The site on this bacterial DUF3365 domain-containing protein posed a problem of mixed chemistry. It was largely helical and rich in alanine, with a few leucines and an isoleucine set among charged and polar side chains. A binder had to cover those modest hydrophobic patches without stranding the polar groups beside them.

Target sequence: MRSLVLCTAMLAAGGALAQDIDALKLDTREQALPVLPKVVKMMQDTVADKGVAGAIPVCKEKAPALLKARAEELGWTMRRVSLKTRNPERGTPDAWETAQLTSFDLRAAAGEPATALEVGEVVTQADGKRLFRYMRAIPVGDVCLSCHGDPADIAPELKAELAKSYPQDRATGYAKGQIRGALSVERPL

Starting binder, a nanobody of 123 residues: QVQLVESGGGLAQAGGSLRLSCAASGRISDDYIMAWFRQPPGKEREFVAAGTWSLGVTYYADSVKGRFTISRDNAKNTVYLQMNSLKPEDTAVYYCAARKYPPGSTSKRYDYWGQGTQVTVSS

A model of the two together, with the target as the first chain:
């Protein structure tokens, strides 16, 4: 009774936390975003071992695996989405994600720092169950421009490997500080 | 190739309302962003509101959120700014602007601008 009541009270309190969007955004950010430095470190280590071009096929498989592993630990889903996908099978936004990515662009153009852009929303599914959807913008850093910058500035051997690994790639032409895409998270409430 | 003409400015009292219009000529498509900016006396131009042409996505400056609403009449190729609960600090020249929407851009630059319409809110 006491343990079941505590578990039930915590689930009911989870429902109350679901109505507090700021608290849900904070908790989701703190649990999810630390995976991104791990992806960056894996990419840097792979580049150090295999060079920039040689790293592309290795990172193609390992980056989504890191996101999946963190999501499984949390009981959530995580993926990176973009309006200009490198891998359309993994990165194509749904309608809600498309609207949020567009909103990030409007907010950044109005002066909000791209490094702080996030959004969260509670969604009620057809069966009455609730999800919290969260997105955080991923801005382009200097290291990202090797593969995401102006096509004229991407090394020819890098272009060849990008075309091989990502034959539908649209993710070039970015400048530092532009929004490459977003981390998209869904968590049950 | 887009021309924008604002209208509907004028004098209002605090707490009152005005509706600004931005008539667009030329072809505007769903890949355009429409925006309203304003320039208060003696200050730099500042962002007010923006939306995709369809208005499926909109965004408002904090200072006007809840008081101003952007809307559109597709048949008239016109974007509106409904301005409610006006305050003296809303006094400014209001500009309509448009640009094509390149995804991921953080640019504040707009390609097409109207000439502006004066809004004056007295206390």
């Amino acid at each position: 009774m006491r343990s079941l009541v505590l578990c039930t009270a915590m689930l009911a309190a989870g429902g109350a936390l679901a109505q507090d969007i700021d608290a849900l955004k904070l908790d989701t950010r703190e649990q999810a975003l630390p995976v991104l430095p791990k992806v960056v470190k894996m990419m840097q280590d792979t580049v150090a071992d295999k060079g920039v071009a040689g790293a592309i096929p290795v990172c193609k498989e390992k980056a989504p695996a890191l996101l999946k592993a963190r999501a499984e630990e949390l009981g959530w889903t995580m993926r990176r989405v973009s309006l200009k996908t490198r891998n359309p099978e993994r990165g194509t936004p749904d309608a809600w994600e498309t609207a949020q990515l567009t909103s990030f662009d409007l907010r950044a153009a109005a002066g909000e720092p791209a490094t702080a852009l996030e959004v969260g929303e509670v969604v009620t599914q057809a069966d009455g169950k609730r999800l919290f959807r969260y997105m955080r913008a991923i801005p382009v850093g200097d290291v990202c421009l090797s593969c995401h910058g102006d096509p004229a500035d991407i090394a020819p051997e890098l272009k060849a490997e990008l075309a091989k690994s990502y034959p539908q790639d649209r993710a070039t032409g970015y400048a530092k500080g532009q929004i490459r895409g977003a981390l998209s998270v869904e968590r049950p409430l | 190739q887009v021309q924008l003409v604002e209208s509907g400015g004028g004098l209002a009292q605090a707490g009152g309302s005005l509706r600004l219009s931005c008539a667009a000529s030329g072809r505007i498509s769903d890949d355009y962003i429409m925006a309203w900016f304003r320039q208060p006396p003696g200050k730099e131009r500042e962002f007010v509101a923006a939306g995709t042409w369809s208005l499926g996505v909109t965004y408002y400056a904090d200072s006007v959120k809840g008081r101003f609403t952007i809307s559109r009449d597709n048949a008239k190729n016109t974007v509106y700014l409904q301005m409610n609960s006006l305050k003296p600090e809303d006094t400014a020249v209001y500009y309509c602007a448009a640009r094509k929407y390149p995804p991921g851009s953080t640019s504040k630059r707009y390609d097409y601008w109207g000439q502006g319409t004066q809004v004056t809110v007295s206390s």

All the structures and binding effects described here were computed, and none was measured. Numbering runs sequentially along each chain and follows no antibody scheme. Each mutant was built on, and compared with, the best design up to that point, called the parent.

## Mutant 1: Ser105Asn

Ser105Asn, in the binder's CDR3, was predicted to leave binding about the same. The serine only grazed the target's Asp105 and Gln178, and asparagine did likewise. A slightly larger polar group apparently had little to gain or lose at this margin, and the starting design remained the parent.

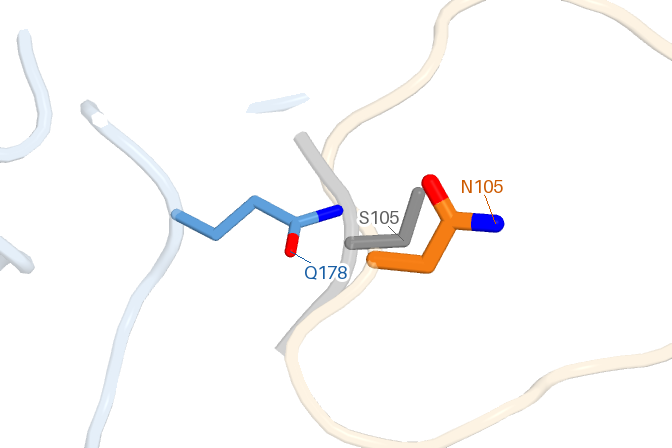
Ser105Asn beside the target's Gln178, with the old side chain in gray, the new one in orange and target residues in blue. Throughout, dashed lines are the polar contacts of just the one model drawn; a bond that most other predictions lack is treated as absent in the text.

## Mutant 2: Gly104Lys

Gly104Lys, also in CDR3, was predicted to weaken binding severely. The glycine's backbone had made hydrogen bonds to the target's Asp105 and to the main chain of its Ile179. With lysine, the complex could not be modelled reliably. An approach that close probably left no room for a long side chain, even one opposite in charge to the aspartate.

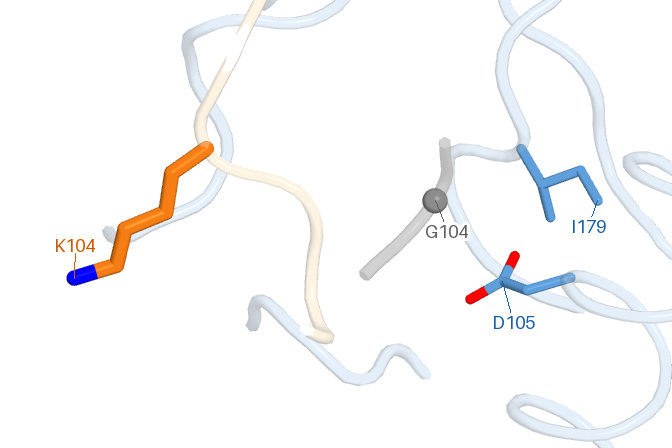
Gly104Lys overlaid on the parent's pose, with the target's Asp105 and Ile179.

## Mutant 3: Tyr59Phe

In CDR2, Tyr59Phe was predicted to be harmless. The tyrosine lay against the target's Leu106, Arg107 and Ala110 and formed a hydrogen bond with Glu112. Phenylalanine, which lacks the hydroxyl, lost that bond but covered the same residues. The ring therefore seemed to matter more than its polar tip. With nothing gained, the parent kept tyrosine.

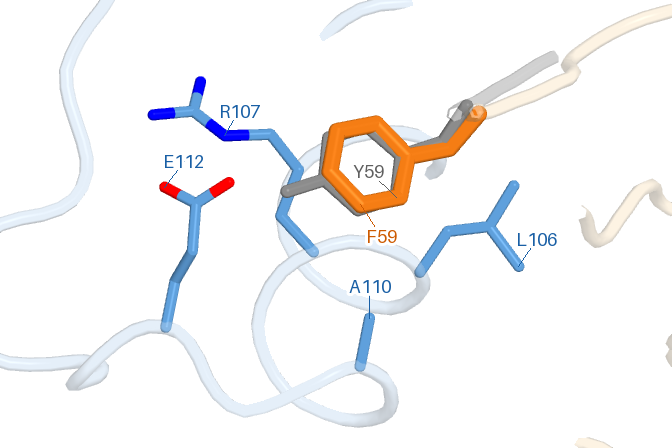
Tyr59Phe with the target's Leu106, Arg107, Ala110 and Glu112.

## Mutant 4: Lys108Asn

Predicted binding hardly changed with Lys108Asn in CDR3, and the mutation was not kept. Both side chains rested on the target's Ala109, so the positive charge appeared dispensable. Elsewhere, the binder's Val57 lost contact with the target's Leu106, and its Gly104 lost the backbone bond to the target's Ile179, without evident cost.

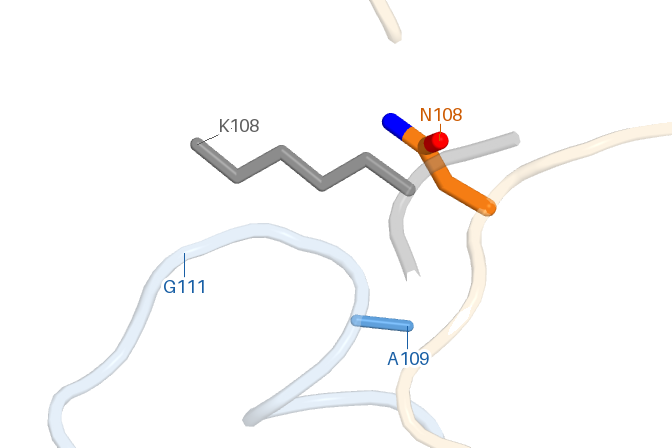
Lys108Asn near the target's Ala109 and Gly111.

## Mutant 5: Tyr59Met

Tyr59Met was predicted to be harmful. The tyrosine had spanned the target's Leu106, Arg107 and Ala110 and bonded to Glu112, whereas the methionine mutant gave no dependable binding geometry. Phenylalanine had managed without the hydrogen bond, so the likelier problem was the missing ring. A flexible hydrophobic chain may be a poor substitute for a broad, rigid face against a helix.

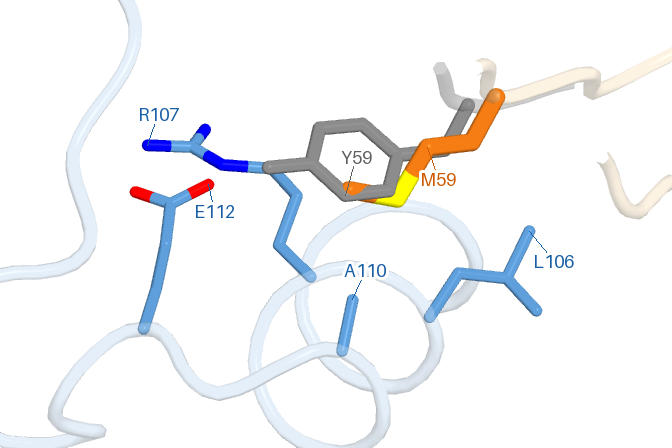
Tyr59Met with the target's Leu106, Arg107, Ala110 and Glu112.

## Mutant 6: Leu55Val

Shortening a CDR2 side chain with Leu55Val was predicted to strengthen binding. Neither leucine nor valine touched the target consistently, so direct contacts did not explain the gain. The binder's nearby Thr52 did, however, come to rest against the target's Leu106. The smaller, beta-branched valine may have let the loop settle differently. This mutant became the parent.

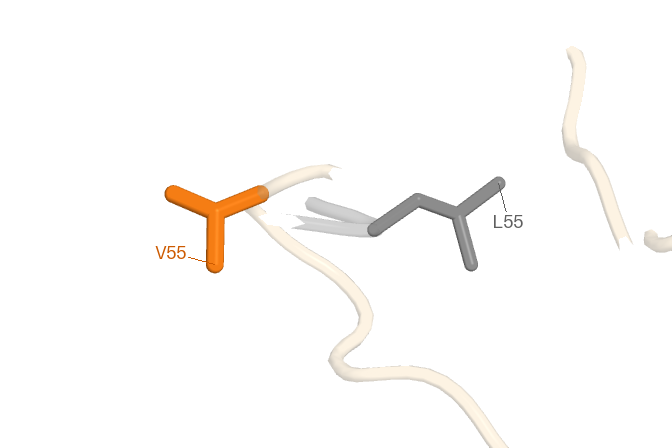
Leu55Val with the old binder overlaid on the new pose and no target residue close enough to draw.

## Mutant 7: Gly51Asn

A large loss of binding was predicted for Gly51Asn in CDR2. The glycine had only brushed the target's Leu106, and with asparagine the binder could not be placed with confidence. A polar amide may have crowded that leucine or disturbed the base of the loop. A residue that makes little contact can still matter for the space it leaves.

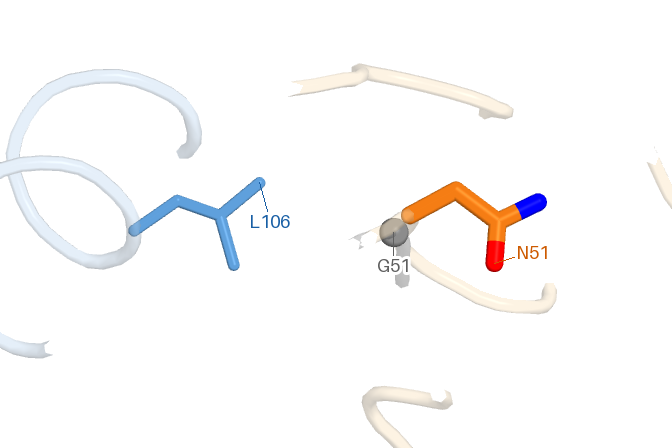
Gly51Asn next to the target's Leu106.

## Mutant 8: Gly104Val

Gly104Val in CDR3 was predicted to be very harmful. In place of the glycine's backbone bonds to the target's Asp105 and Ile179, there was no trustworthy pose to inspect. A long charged residue and a compact hydrophobic one had now fared similarly here. That pointed to a need for glycine itself, either for its size or for the backbone angles it permits.

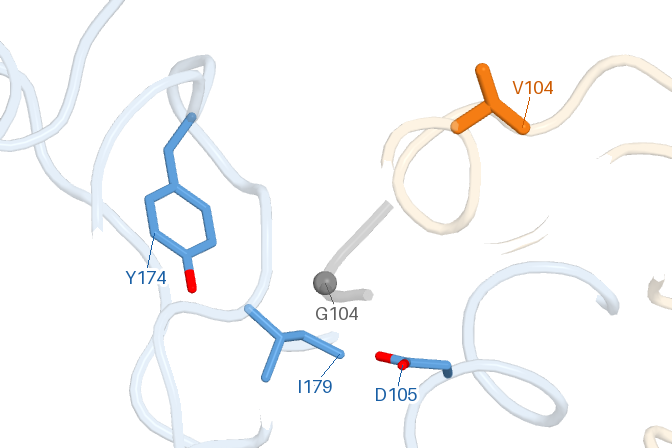
Gly104Val overlaid on the parent's pose, with the target's Asp105, Tyr174 and Ile179.

## Mutant 9: Val57Leu

Val57Leu, in CDR2, was predicted to weaken binding sharply. Valine nestled against Ala99, Thr102 and Ser103 of the target helix, while the leucine mutant yielded no convincing complex. Both residues are hydrophobic, so shape was the likely issue. Leucine is longer and branches farther from the backbone, which may have prevented a close fit against these small side chains.

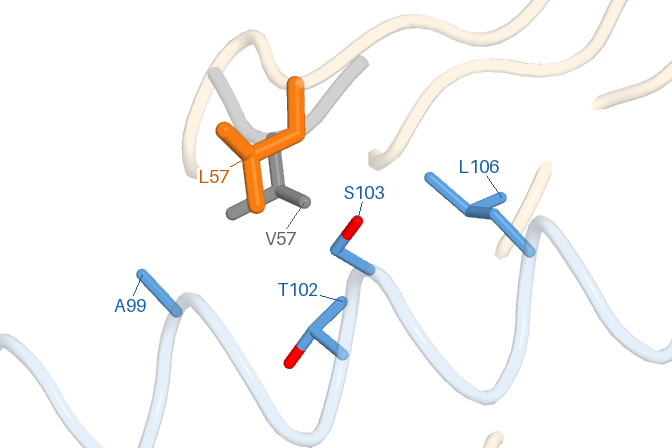
Val57Leu with the target's Ala99, Thr102, Ser103 and Leu106.

## Mutant 10: Ile33Phe

The CDR1 mutation Ile33Phe was predicted to be neutral. Isoleucine contacted the target's Leu106, and phenylalanine reached both Leu106 and Asp105. At the same time, the binder's Thr52 and Tyr59 lost their contacts with that leucine. The larger ring seemed to redistribute the packing without improving it, and isoleucine stayed.

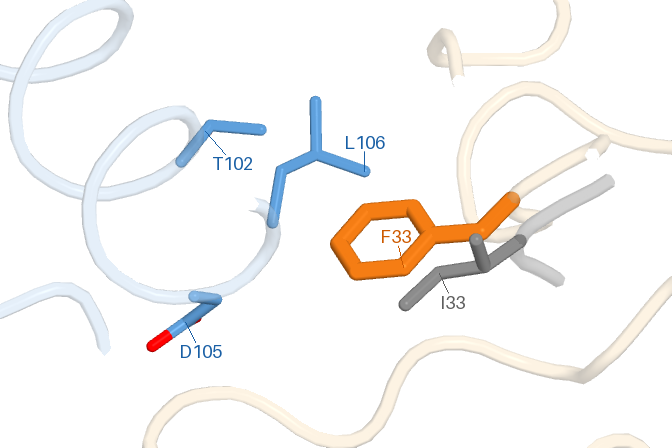
Ile33Phe with the target's Thr102, Asp105 and Leu106.

## Mutant 11: Pro102Asp

Pro102Asp in CDR3 was predicted to strengthen binding greatly. Proline had no consistent contact with the target, and aspartate came only lightly against its Lys84. Elsewhere, the binder's Val55 gained contact with the target's Thr102, and its Lys108 with the target's Ala109.

Attraction to the lysine was conceivable, but so slight a contact was weak evidence for it. Removing proline's backbone constraint may instead have helped the binder seat itself. This mutant, carrying both Leu55Val and Pro102Asp, became the parent.

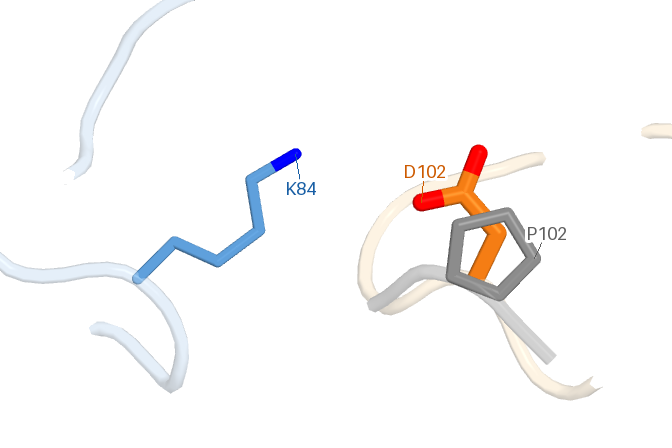
Pro102Asp near the target's Lys84.

## Mutant 12: Ser29Asp

Ser29Asp in CDR1 was predicted to make no real difference. Neither residue engaged the target consistently, so the added charge had no obvious partner. The binder's Val57 regained the target's Leu106, while its Val55 lost the target's Thr102. The parent was unchanged.

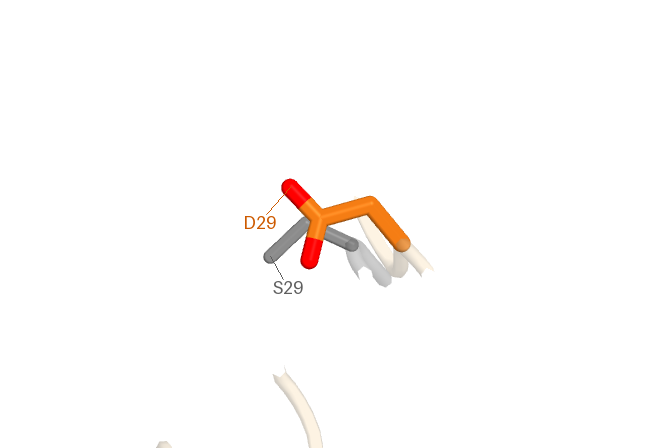
Ser29Asp, with no target residue close enough to draw.

## Mutant 13: Tyr101Phe

Removing a CDR3 hydroxyl with Tyr101Phe was predicted to be harmless. Tyrosine lay against the target's Thr102 and Asp105 and made a hydrogen bond to the aspartate. Phenylalanine lost the bond, kept both packing contacts and added the target's Leu83, while the binder's Val55 slipped off the target's Thr102. The hydrogen bond appeared expendable, though the mutation offered no advantage and was not adopted.

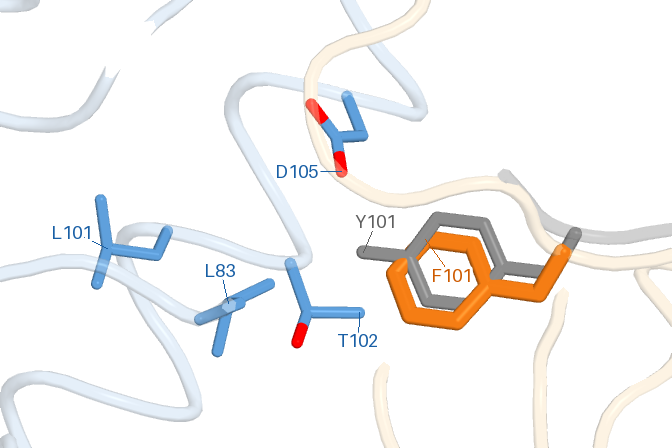
Tyr101Phe with the target's Leu83, Leu101, Thr102 and Asp105.

## Mutant 14: Tyr101Met

Tyr101Met was also predicted to leave binding essentially unchanged. Methionine retained the contact with the target's Thr102 but gave up both the packing and the hydrogen bond with Asp105. Unlike binder position 59, this one tolerated the loss of its ring, suggesting that a sizeable hydrophobic group against the threonine was enough. The parent retained tyrosine.

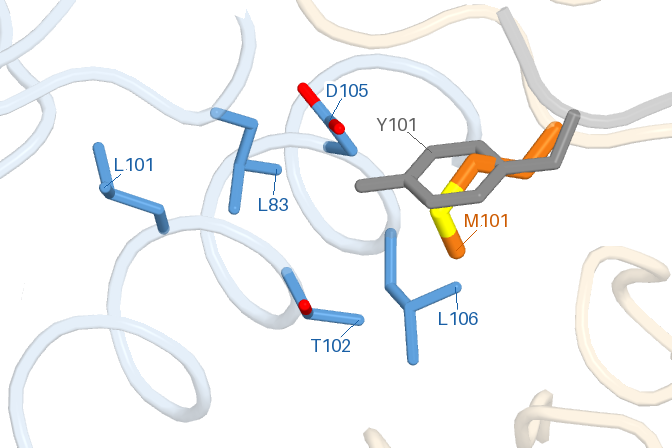
Tyr101Met with the target's Leu83, Leu101, Thr102, Asp105 and Leu106.

## Mutant 15: Pro103Gly

For Pro103Gly in CDR3, the prediction was much weaker binding. Proline sat against the target's Leu83, whereas glycine only skimmed Leu83, Lys84 and Asp105. The binder's neighboring Gly104 also lost its backbone bond to the target's Ile179. That bond had vanished harmlessly in Lys108Asn, so it was unlikely to be the whole explanation. The proline probably supplied both a hydrophobic contact and useful stiffness to the loop.

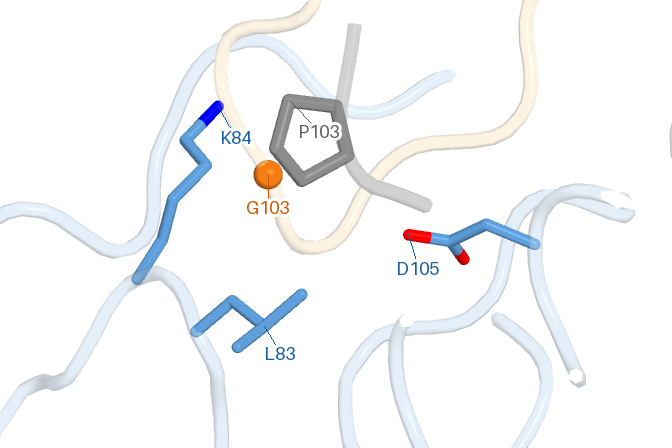
Pro103Gly with the target's Leu83, Lys84 and Asp105.

## Mutant 16: Asp102Asn

Asp102Asn in CDR3 was predicted to be neutral, and aspartate was retained. Asparagine, similar in shape but uncharged, made the same glancing contact with the target's Lys84. This argued against a salt bridge as the source of the earlier gain. Release from proline, or the presence of a small polar side chain, fitted both results better.

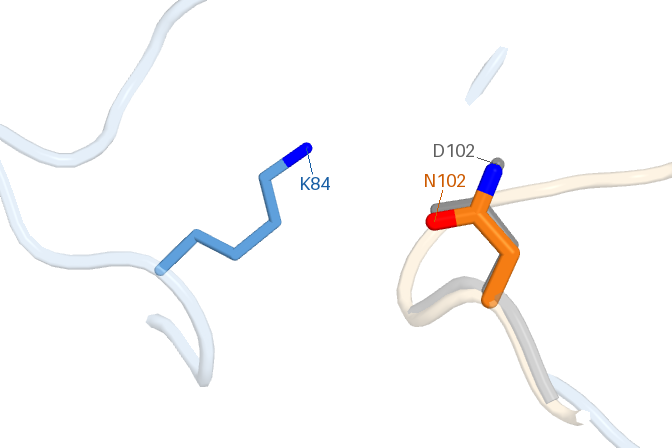
Asp102Asn near the target's Lys84.

## The resulting design and what the site favored

The best design overall carried Leu55Val and Pro102Asp. It was predicted to bind far more strongly than the starting nanobody, although its interface was modelled with only moderate confidence.

Final sequence: QVQLVESGGGLAQAGGSLRLSCAASGRISDDYIMAWFRQPPGKEREFVAAGTWSVGVTYYADSVKGRFTISRDNAKNTVYLQMNSLKPEDTAVYYCAARKYDPGSTSKRYDYWGQGTQVTVSS

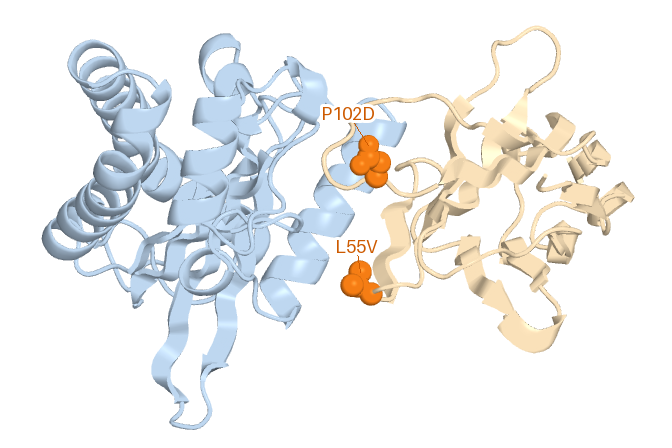
The whole final complex, with the target in pale blue, the binder in pale orange and the side chains changed by Leu55Val and Pro102Asp as orange spheres.

Along the target helix, the predictions favored closely fitted, mostly nonpolar surfaces. The binder's Ile33, Thr52 and Tyr59 gathered around the target's Leu106, and its framework residue Phe47, never varied, covered the target's Ala110. Binder position 59 favored an aromatic ring, with the hydroxyl optional. Valine was preferred to leucine at both 55 and 57, which in the final model together covered the target's Thr98, Ala99, Thr102 and Ser103.

In CDR3, the predictions favored Pro103 against the target's Leu83, followed by Gly104 presenting its backbone to the target's Asp105 and Ile179. Binder position 102 suited aspartate or asparagine, with no apparent need for charge, and 101 accepted tyrosine, phenylalanine or methionine. The binder's Thr106, also untested, lay against the target's Ala108 and Ile179. Its positions 29, 33, 105 and 108 each tolerated the one alternative tried.

The changes to avoid, on these predictions, were adding a side chain at the binder's Gly51 or Gly104, lengthening Val57, removing the ring at 59 and replacing Pro103 with glycine. Close fit and loop geometry appeared to count for more than any single side-chain hydrogen bond or charge.